Side-chain swaps in a nanobody against a Bacteroidota four-helix bundle protein

The site on this four-helix bundle protein from Bacteroidota posed a mixed chemical problem. Leucines, aromatic rings and a glycine lay among acidic, basic and amide side chains on a mostly helical surface, so a binder had to cover nonpolar area without burying charges unpaired. All structures and binding outcomes below came from evaluating computer-modelled interfaces, and none was measured.

Target sequence: MDHKELDVWKQAMKLTSMAYNLADQLPREENFILKSQFLRSAISIPSNISEGAGRDSDKELLRFLAISLGSLAELETQYLIAVEQNYFKNSITFEEQIMNTRKLIFGFRNYIKRKNITSD

Starting nanobody sequence: EVQLVESGGGLVQPGGSLRLSCAASGFSIDDFLGIGWVRRAPGKGEELVARILALIGETYYADSVKGRFTISADISKNTAYLQMNSLRVEDTAVYYCARGFVFPRSIDGLDIWGQGTLVTVSS

Predicted complex (target, then binder):
């Protein structure tokens, strides 16, 4: 399965790009703390989607989608920390992109689970 | 069991309008898979004219139909629609509803196809 053809991968790449734009607003003292964690979490989301899509089994795909969901939760938490510290203003567009990416990862996971159930 | 059933095709004059419907069964149209409309004119290849990813509200339109066609979805009826306005003779084709997991510039990611509905634009 070519990950570059997946809607979920494209949305995760868009989220990562938006995370890089927000990360420029973080103060220098966060470069090796919050900024590094924030960007690592962002990159991990599309990276694990692409790894799962490259696997030959649905079981492995589900495992990598779960890792992507975990990274998305970390990214959301780190974003909210940055808002609380007044590093970011609330960004409706970033929050919407998180929600859209989450919906697609869940949708992909649920599609694969249903496929396996009906195959029995 | 997964099916797409098109309706709404017919004969219309240039400048007229038609609304195509695509009823889905066996899956929800707000799933992670998008719904698209592909047309095939006589002696020509397939063209993806519009696609909707209803789960997040994203749409795509081919340049040939931008500003004239509108794709939409009614989740409660599990149905996608293609509103075709300002129709031209070159829009004459069989229109297929299809499901796929790509945001397409192409049809390669479409896995389930309807039967097709004929649209004829003629004076």
């Amino acid at each position: 399965m070519d990950h570059k053809e997946l809607d979920v991968w494209k949305q995760a790449m868009k989220l990562t790009s938006m995370a890089y734009n927000l990360a420029d607003q973080l103060p220098r003292e966060e470069n090796f703390i919050l900024k590094s964690q924030f960007l690592r979490s962002a990159i991990s989301i599309p990276s694990n989607i692409s790894e799962g899509a490259g696997r030959d089994s649905d079981k492995e795909l589900l495992r990598f989608l779960a890792i992507s969901l975990g990274s998305l939760a970390e990214l959301e938490t780190q974003y909210l920390i940055a808002v609380e510290q007044n590093y970011f203003k609330n960004s409706i567009t970033f929050e919407e992109q998180i929600m859209n990416t989450r919906k697609l990862i869940f949708g992909f996971r649920n599609y694969i689970k249903r496929k396996n159930i009906t195959s029995d | 069991e997964v099916q797409l059933v098109e309706s709404g095709g017919g004969l219309v004059q240039p400048g007229g309008s038609l609304r195509l419907s695509c009823a889905a069964s066996g899956f929800s149209i707000d799933d992670f898979l998008g719904i698209g409309w592909v047309r095939r004119a006589p002696g020509k290849g397939e063209e993806l004219v519009a696609r909707i990813l209803a789960l997040i509200g994203e749409t795509y339109y081919a340049d040939s139909v931008k500003g004239r066609f509108t794709i939409s979805a009614d989740i409660s009826k599990n149905t996608a629609y293609l509103q075709m306005n300002s129709l031209r003779v070159e829009d004459t084709a069989v229109y297929y509803c299809a499901r796929g997991f790509v945001f397409p510039r192409s049809i390669d990611g479409l896995d389930i196809w309807g039967q097709g509905t004929l649209v004829t634009v003629s004076s």

Residues were numbered sequentially along each chain, not by an antibody scheme. The nanobody met the target through all three binding loops, CDR1, CDR2 and CDR3. Each round was built on and compared with the current lead, initially the starting design.

Round 1. F32R replaced a CDR1 ring resting on target G107, F108 and Y111, and L53I a CDR2 leucine against target D7 and L104. The variant looked like a worse binder than the current lead in the predictions. No reliable pose emerged; a charge on the aromatic patch may have been costly, but the swaps were not separated.

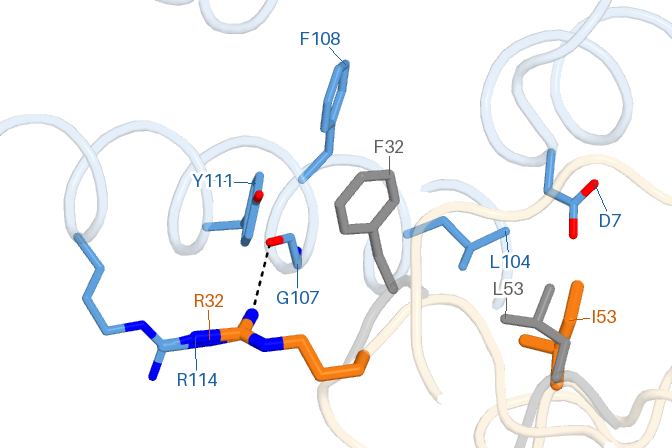
F32R and L53I near target D7, L104, F108 and Y111, with old side chains gray, new ones orange and target residues blue. Each close-up shows one of several predicted models, with close polar atoms joined by dashes; some don't hold up in repeat predictions, and the text doesn't count them.

Round 2. I56V shortened a CDR2 residue touching target Q11 and N100, while F103K replaced a CDR3 ring lying on target K10. Predicted affinity was essentially unchanged, and the lead was kept. In a shifted pose, V56 retained both partners, the new lysine formed a salt bridge with target E5, and binder V102 made a backbone hydrogen bond with target D7. Lost packing by binder F32 and F101 may have offset these gains.

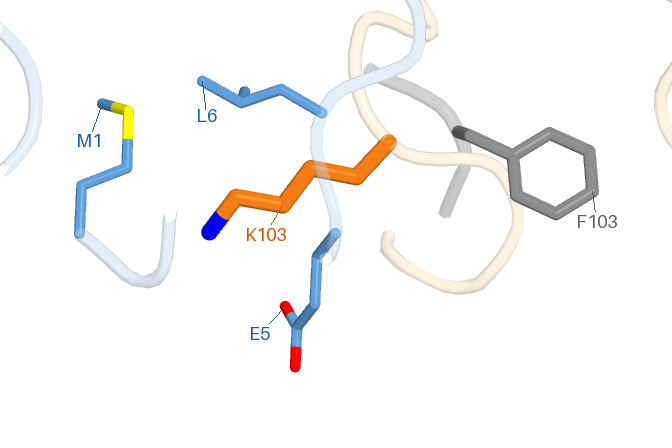
F103K near target M1, E5 and L6, with the old binder laid onto the new pose.

Round 3. F32L removed the ring on target G107, F108 and Y111, and F101R the CDR3 ring on target L6. Predicted affinity went down, and neither swap was kept. The complex could not be modelled with confidence, but either ring may have supplied needed nonpolar contact.

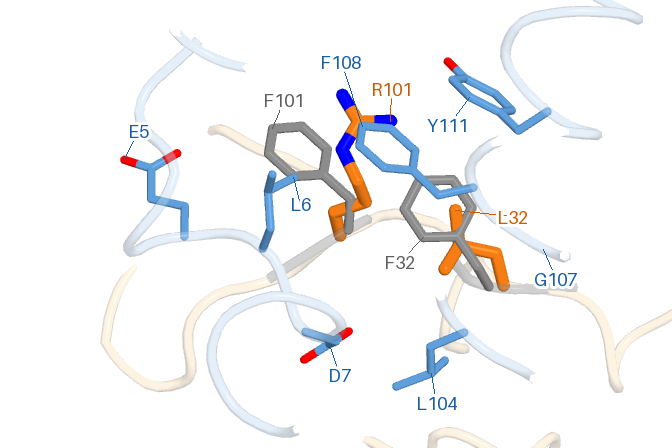
F32L and F101R near target L6, G107, F108 and Y111.

Round 4. L55K changed a CDR2 leucine lying against target K103 and L104, and F101L changed the ring on target L6. Computationally, the variant bound less favorably than the current lead and was dropped. Its placement was uncertain. Repulsion from target K103 or reduced coverage of target L6 could have contributed.

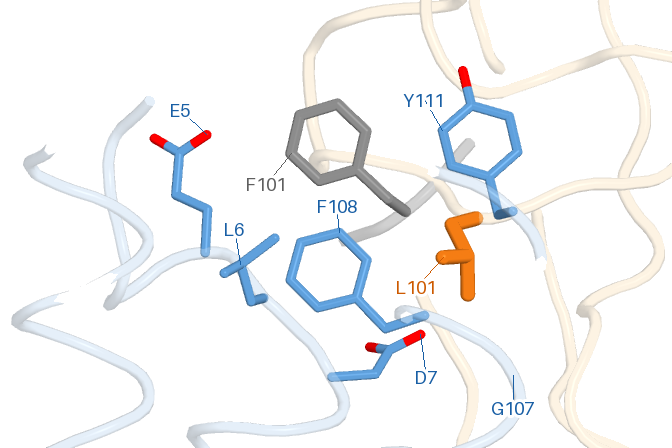
F101L near target E5, L6, D7, F108 and Y111.

Round 5. L55W enlarged the residue on target K103 and L104, while V102K replaced a CDR3 valine that only grazed target E5 and D7. In the models this looked like a poorer binder, so the lead stood. Without a dependable pose, crowding by the tryptophan remained only a possibility.

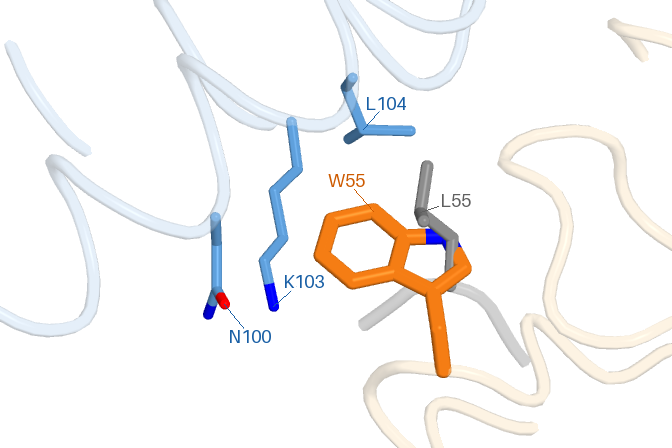
L55W near target N100, K103 and L104.

Round 6. L53V shortened the leucine on target D7 and L104, alongside I56V and F103K at the residues touching target Q11, N100 and K10. Predicted affinity was reduced, and the variant was set aside. No pose was well defined. Because the other two swaps had been neutral together in round 2, L53V was the likely cause, perhaps through insufficient reach.

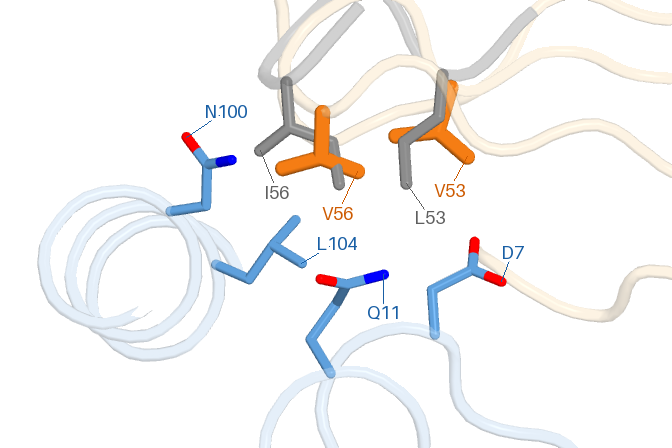
I56V and L53V near target D7, Q11, N100 and L104.

Round 7. R51Q replaced the CDR2 arginine salt-bridged to target D7, L53F the leucine on target D7 and L104, and F101V the ring on target L6. Computed affinity fell, leaving the lead in place. The binding geometry was unresolved; loss of the charge pair was one plausible cause among three.

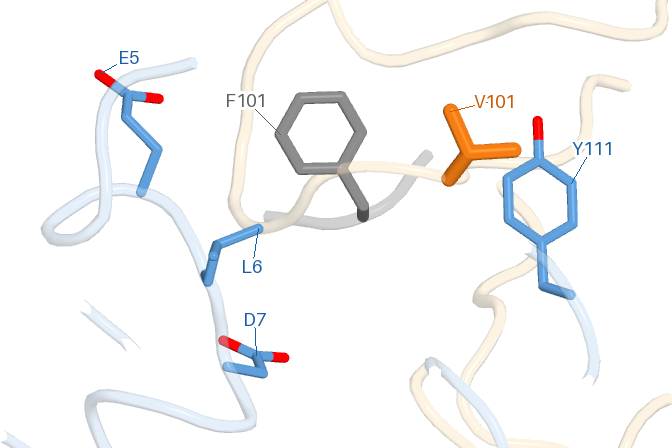
F101V near target E5, L6, D7 and Y111.

Round 8. D31Y replaced a CDR1 aspartate paired with target R114, and L53Y the leucine on target D7 and L104. Computationally, binding compared unfavorably with the current lead, which was retained. No trustworthy pose showed whether the missing charge or the added bulk mattered more.

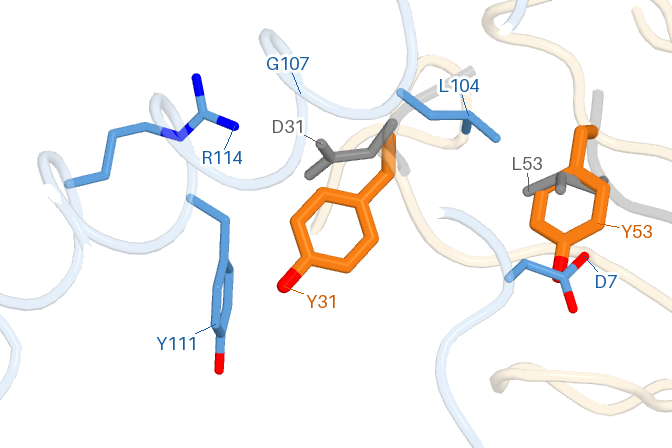
L53Y and D31Y near target D7, L104, Y111 and R114.

Round 9. L53R alone changed the leucine against target D7 and L104. The variant looked like a weaker binder in the predictions and was discarded. Although no pose was secure, the result suggested that a compact nonpolar side chain suited this position better than a long cation, even beside an aspartate.

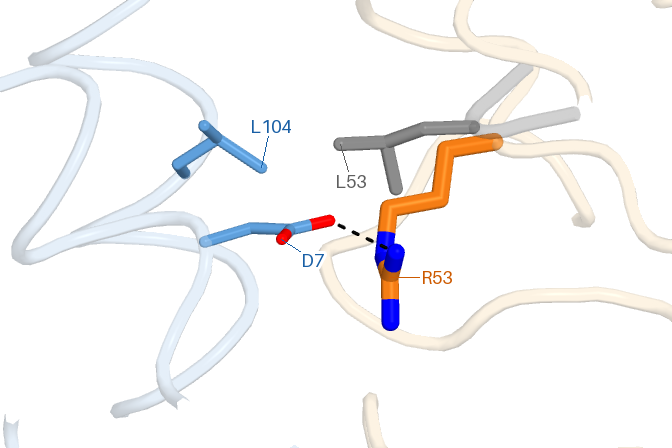
L53R near target D7 and L104.

Round 10. F32T replaced the ring on target G107, F108 and Y111, and F103H the ring on target K10. Modelled affinity was about the same, and neither swap was adopted. The pose moved, placing T32 on target K103, L104 and G107 and H103 on target E5. As in round 2, a backbone hydrogen bond between binder V102 and target D7 may have compensated for lost aromatic packing.

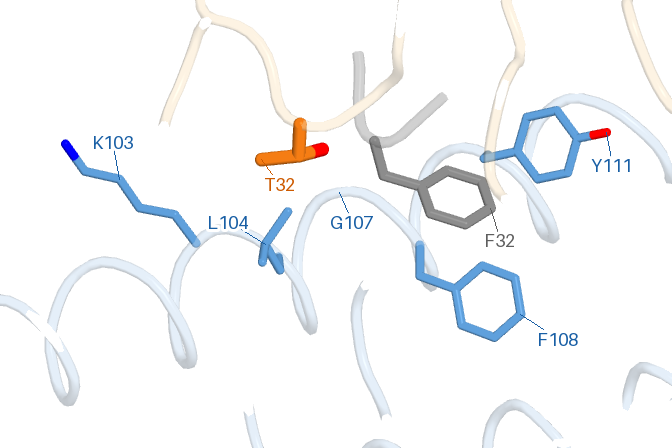
F32T near target K103, L104, G107, F108 and Y111.

Round 11. F103G removed the CDR3 side chain that lay on target K10. Predicted affinity went up, and the variant became the current lead. G103 formed a backbone-to-backbone hydrogen bond with target E5. Glycine's small size and flexibility probably let the main chains meet, which appeared to be worth more than the ring's contact.

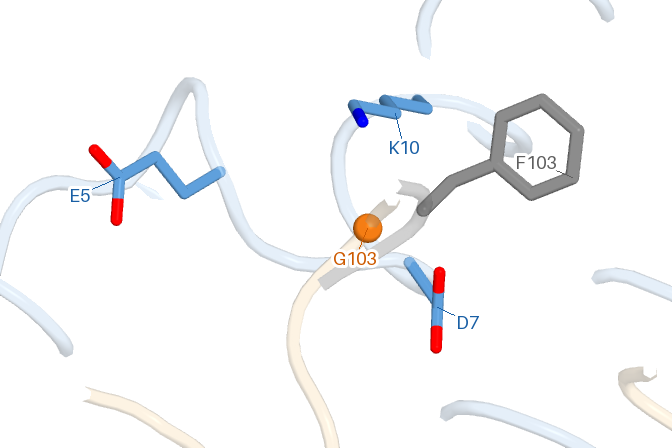
F103G near target E5, D7 and K10.

Round 12. L33F changed a CDR1 leucine touching target Y111, and V102T a valine now resting on target E5. Computationally, the variant bound more favorably than the current lead, and both swaps were carried forward. Each residue kept its partner, while binder E58 gained a salt bridge with target K14. Ring-to-ring packing or a more polar neighbor for target E5 could have helped, but neither was tested alone.

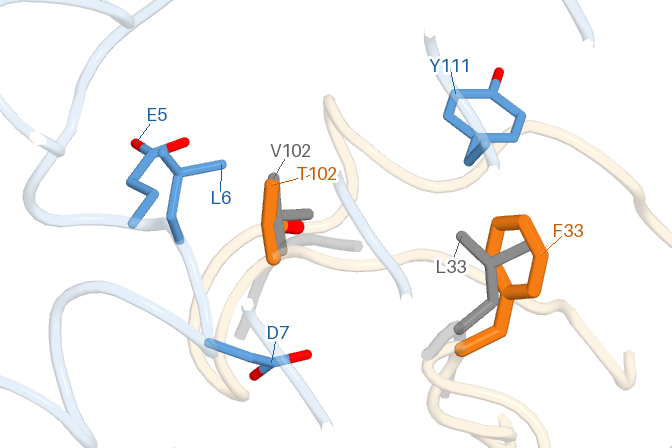
V102T and L33F near target E5, L6, D7 and Y111.

Round 13. F32H altered the ring on target G107, F108 and Y111, R51Y the arginine paired with target D7, and I56Q the isoleucine on target Q11, N100 and L104. The variant looked like a far worse binder in the predictions and was rejected. It had no credible pose, possibly because a salt bridge was removed while two nonpolar contacts became more polar.

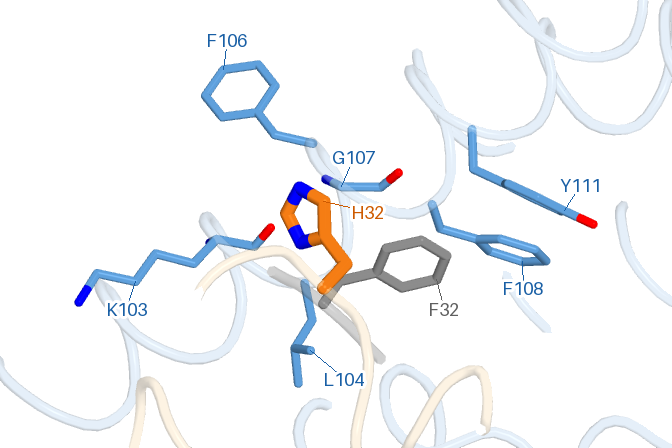
F32H near target G107, F108 and Y111, with the variant laid onto the earlier design's pose.

Round 14. F32W enlarged the ring on target G107, F108 and Y111, I56V trimmed the residue on target Q11, N100 and L104, and R105N changed a CDR3 residue without a steady partner. Predicted affinity improved, and all three entered the lead. W32 additionally reached target L104, which binder L53 and V56 no longer touched, and N105 remained unengaged. Binder D31 gained a salt bridge with target K103, and binder L55 a contact with target N100. The broader ring plausibly helped, though this round did not isolate it.

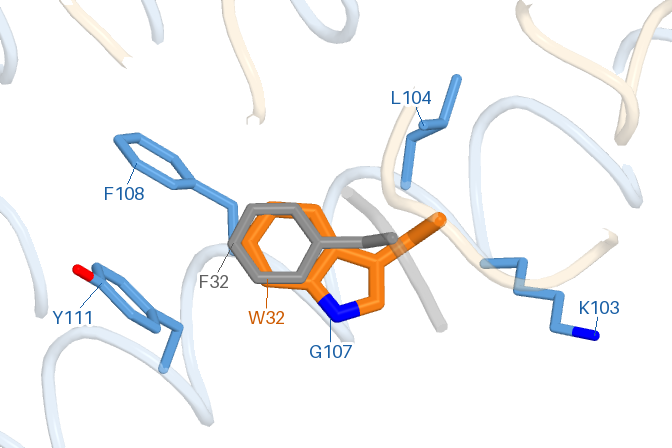
F32W near target K103, L104, G107, F108 and Y111.

Round 15. R51D reversed the charge facing target D7, L55V shortened the leucine on target N100, K103 and L104, and G103M replaced the glycine hydrogen-bonded to target E5. Predicted affinity dropped sharply, and the lead was unchanged. No convincing pose was found. Repulsion between the aspartates was a likely contributor, although the other swaps could also have hurt.

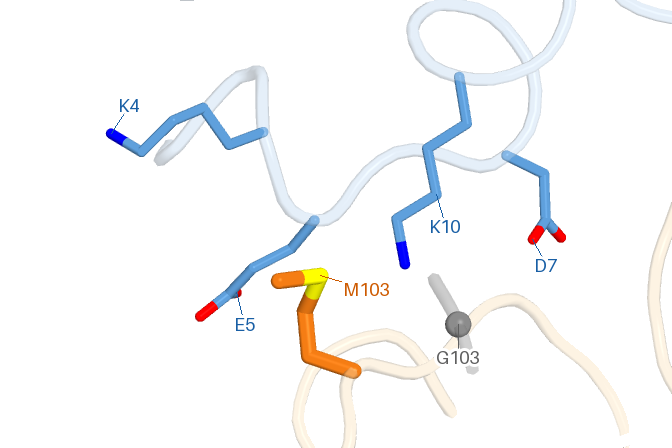
G103M near target K4, E5, D7 and K10, with the variant laid onto the earlier design's pose.

Round 16. G103N alone added a side chain where the binder backbone met that of target E5. Computationally, the variant bound less well than the current lead, so glycine stayed. The backbone bond survived, and binder P104 now touched target E5, but binder S106 lost its hydrogen bond and packing there. Asparagine probably altered how the loop fitted around this glutamate.

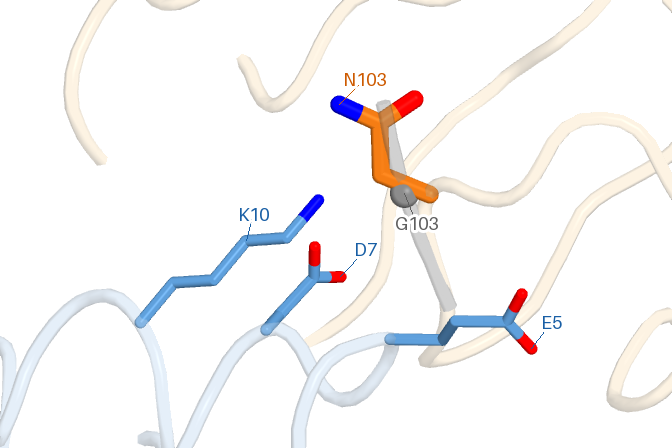
G103N near target E5, D7 and K10.

Round 17. W32F restored the original ring at the position covering target L104, G107, F108 and Y111. The variant looked like a worse binder in the models, and tryptophan was retained. Phenylalanine touched the same four residues, but binder D31 lost its salt bridge with target K103, and binder S106 its contacts with target E5. This single swap supported a role for tryptophan, perhaps in seating the nanobody so that other contacts could form.

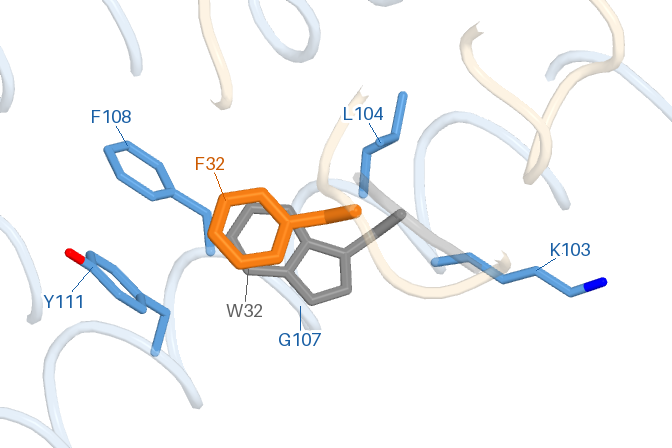
W32F near target K103, L104, G107, F108 and Y111.

The best design overall was that of round 14, carrying F32W, L33F, I56V, V102T, F103G and R105N. It was predicted to bind far better than the starting nanobody, and its interface was modelled with confidence.

Final sequence: EVQLVESGGGLVQPGGSLRLSCAASGFSIDDWFGIGWVRRAPGKGEELVARILALVGETYYADSVKGRFTISADISKNTAYLQMNSLRVEDTAVYYCARGFTGPNSIDGLDIWGQGTLVTVSS

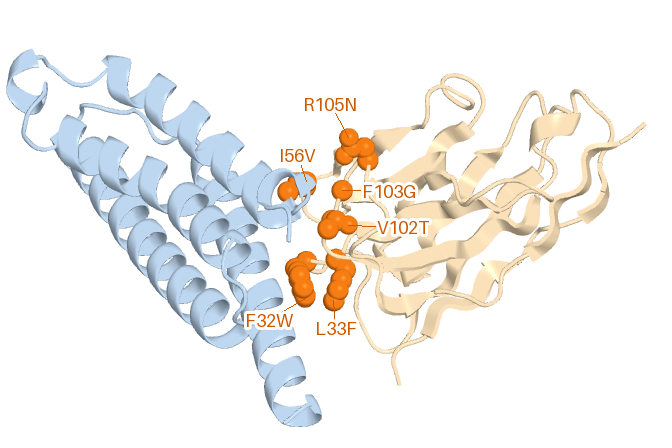
The final complex, with the target pale blue, the binder pale orange and side chains that differ from the start as orange spheres.

For this target, the predictions favored aromatic coverage of the nonpolar patch: binder W32 over target L104, G107, F108 and Y111, binder F33 on target Y111, and binder F101 on target L6, F108 and Y111. In CDR2 they favored modest aliphatic side chains, with leucine at 53 and 55 and valine or isoleucine at 56. Complementary charges surrounded these contacts, pairing binder D31, R51 and E58 with target K103, D7 and K14, respectively. In CDR3, glycine was preferred at 103, joining binder T102 and S106 around target E5.

The predictions argued against replacing binder L53, returning W32 to phenylalanine or adding a side chain to G103. Every variant altering binder R51, L55 or F101 also fared worse, although always alongside other swaps, so their individual importance remained an inference.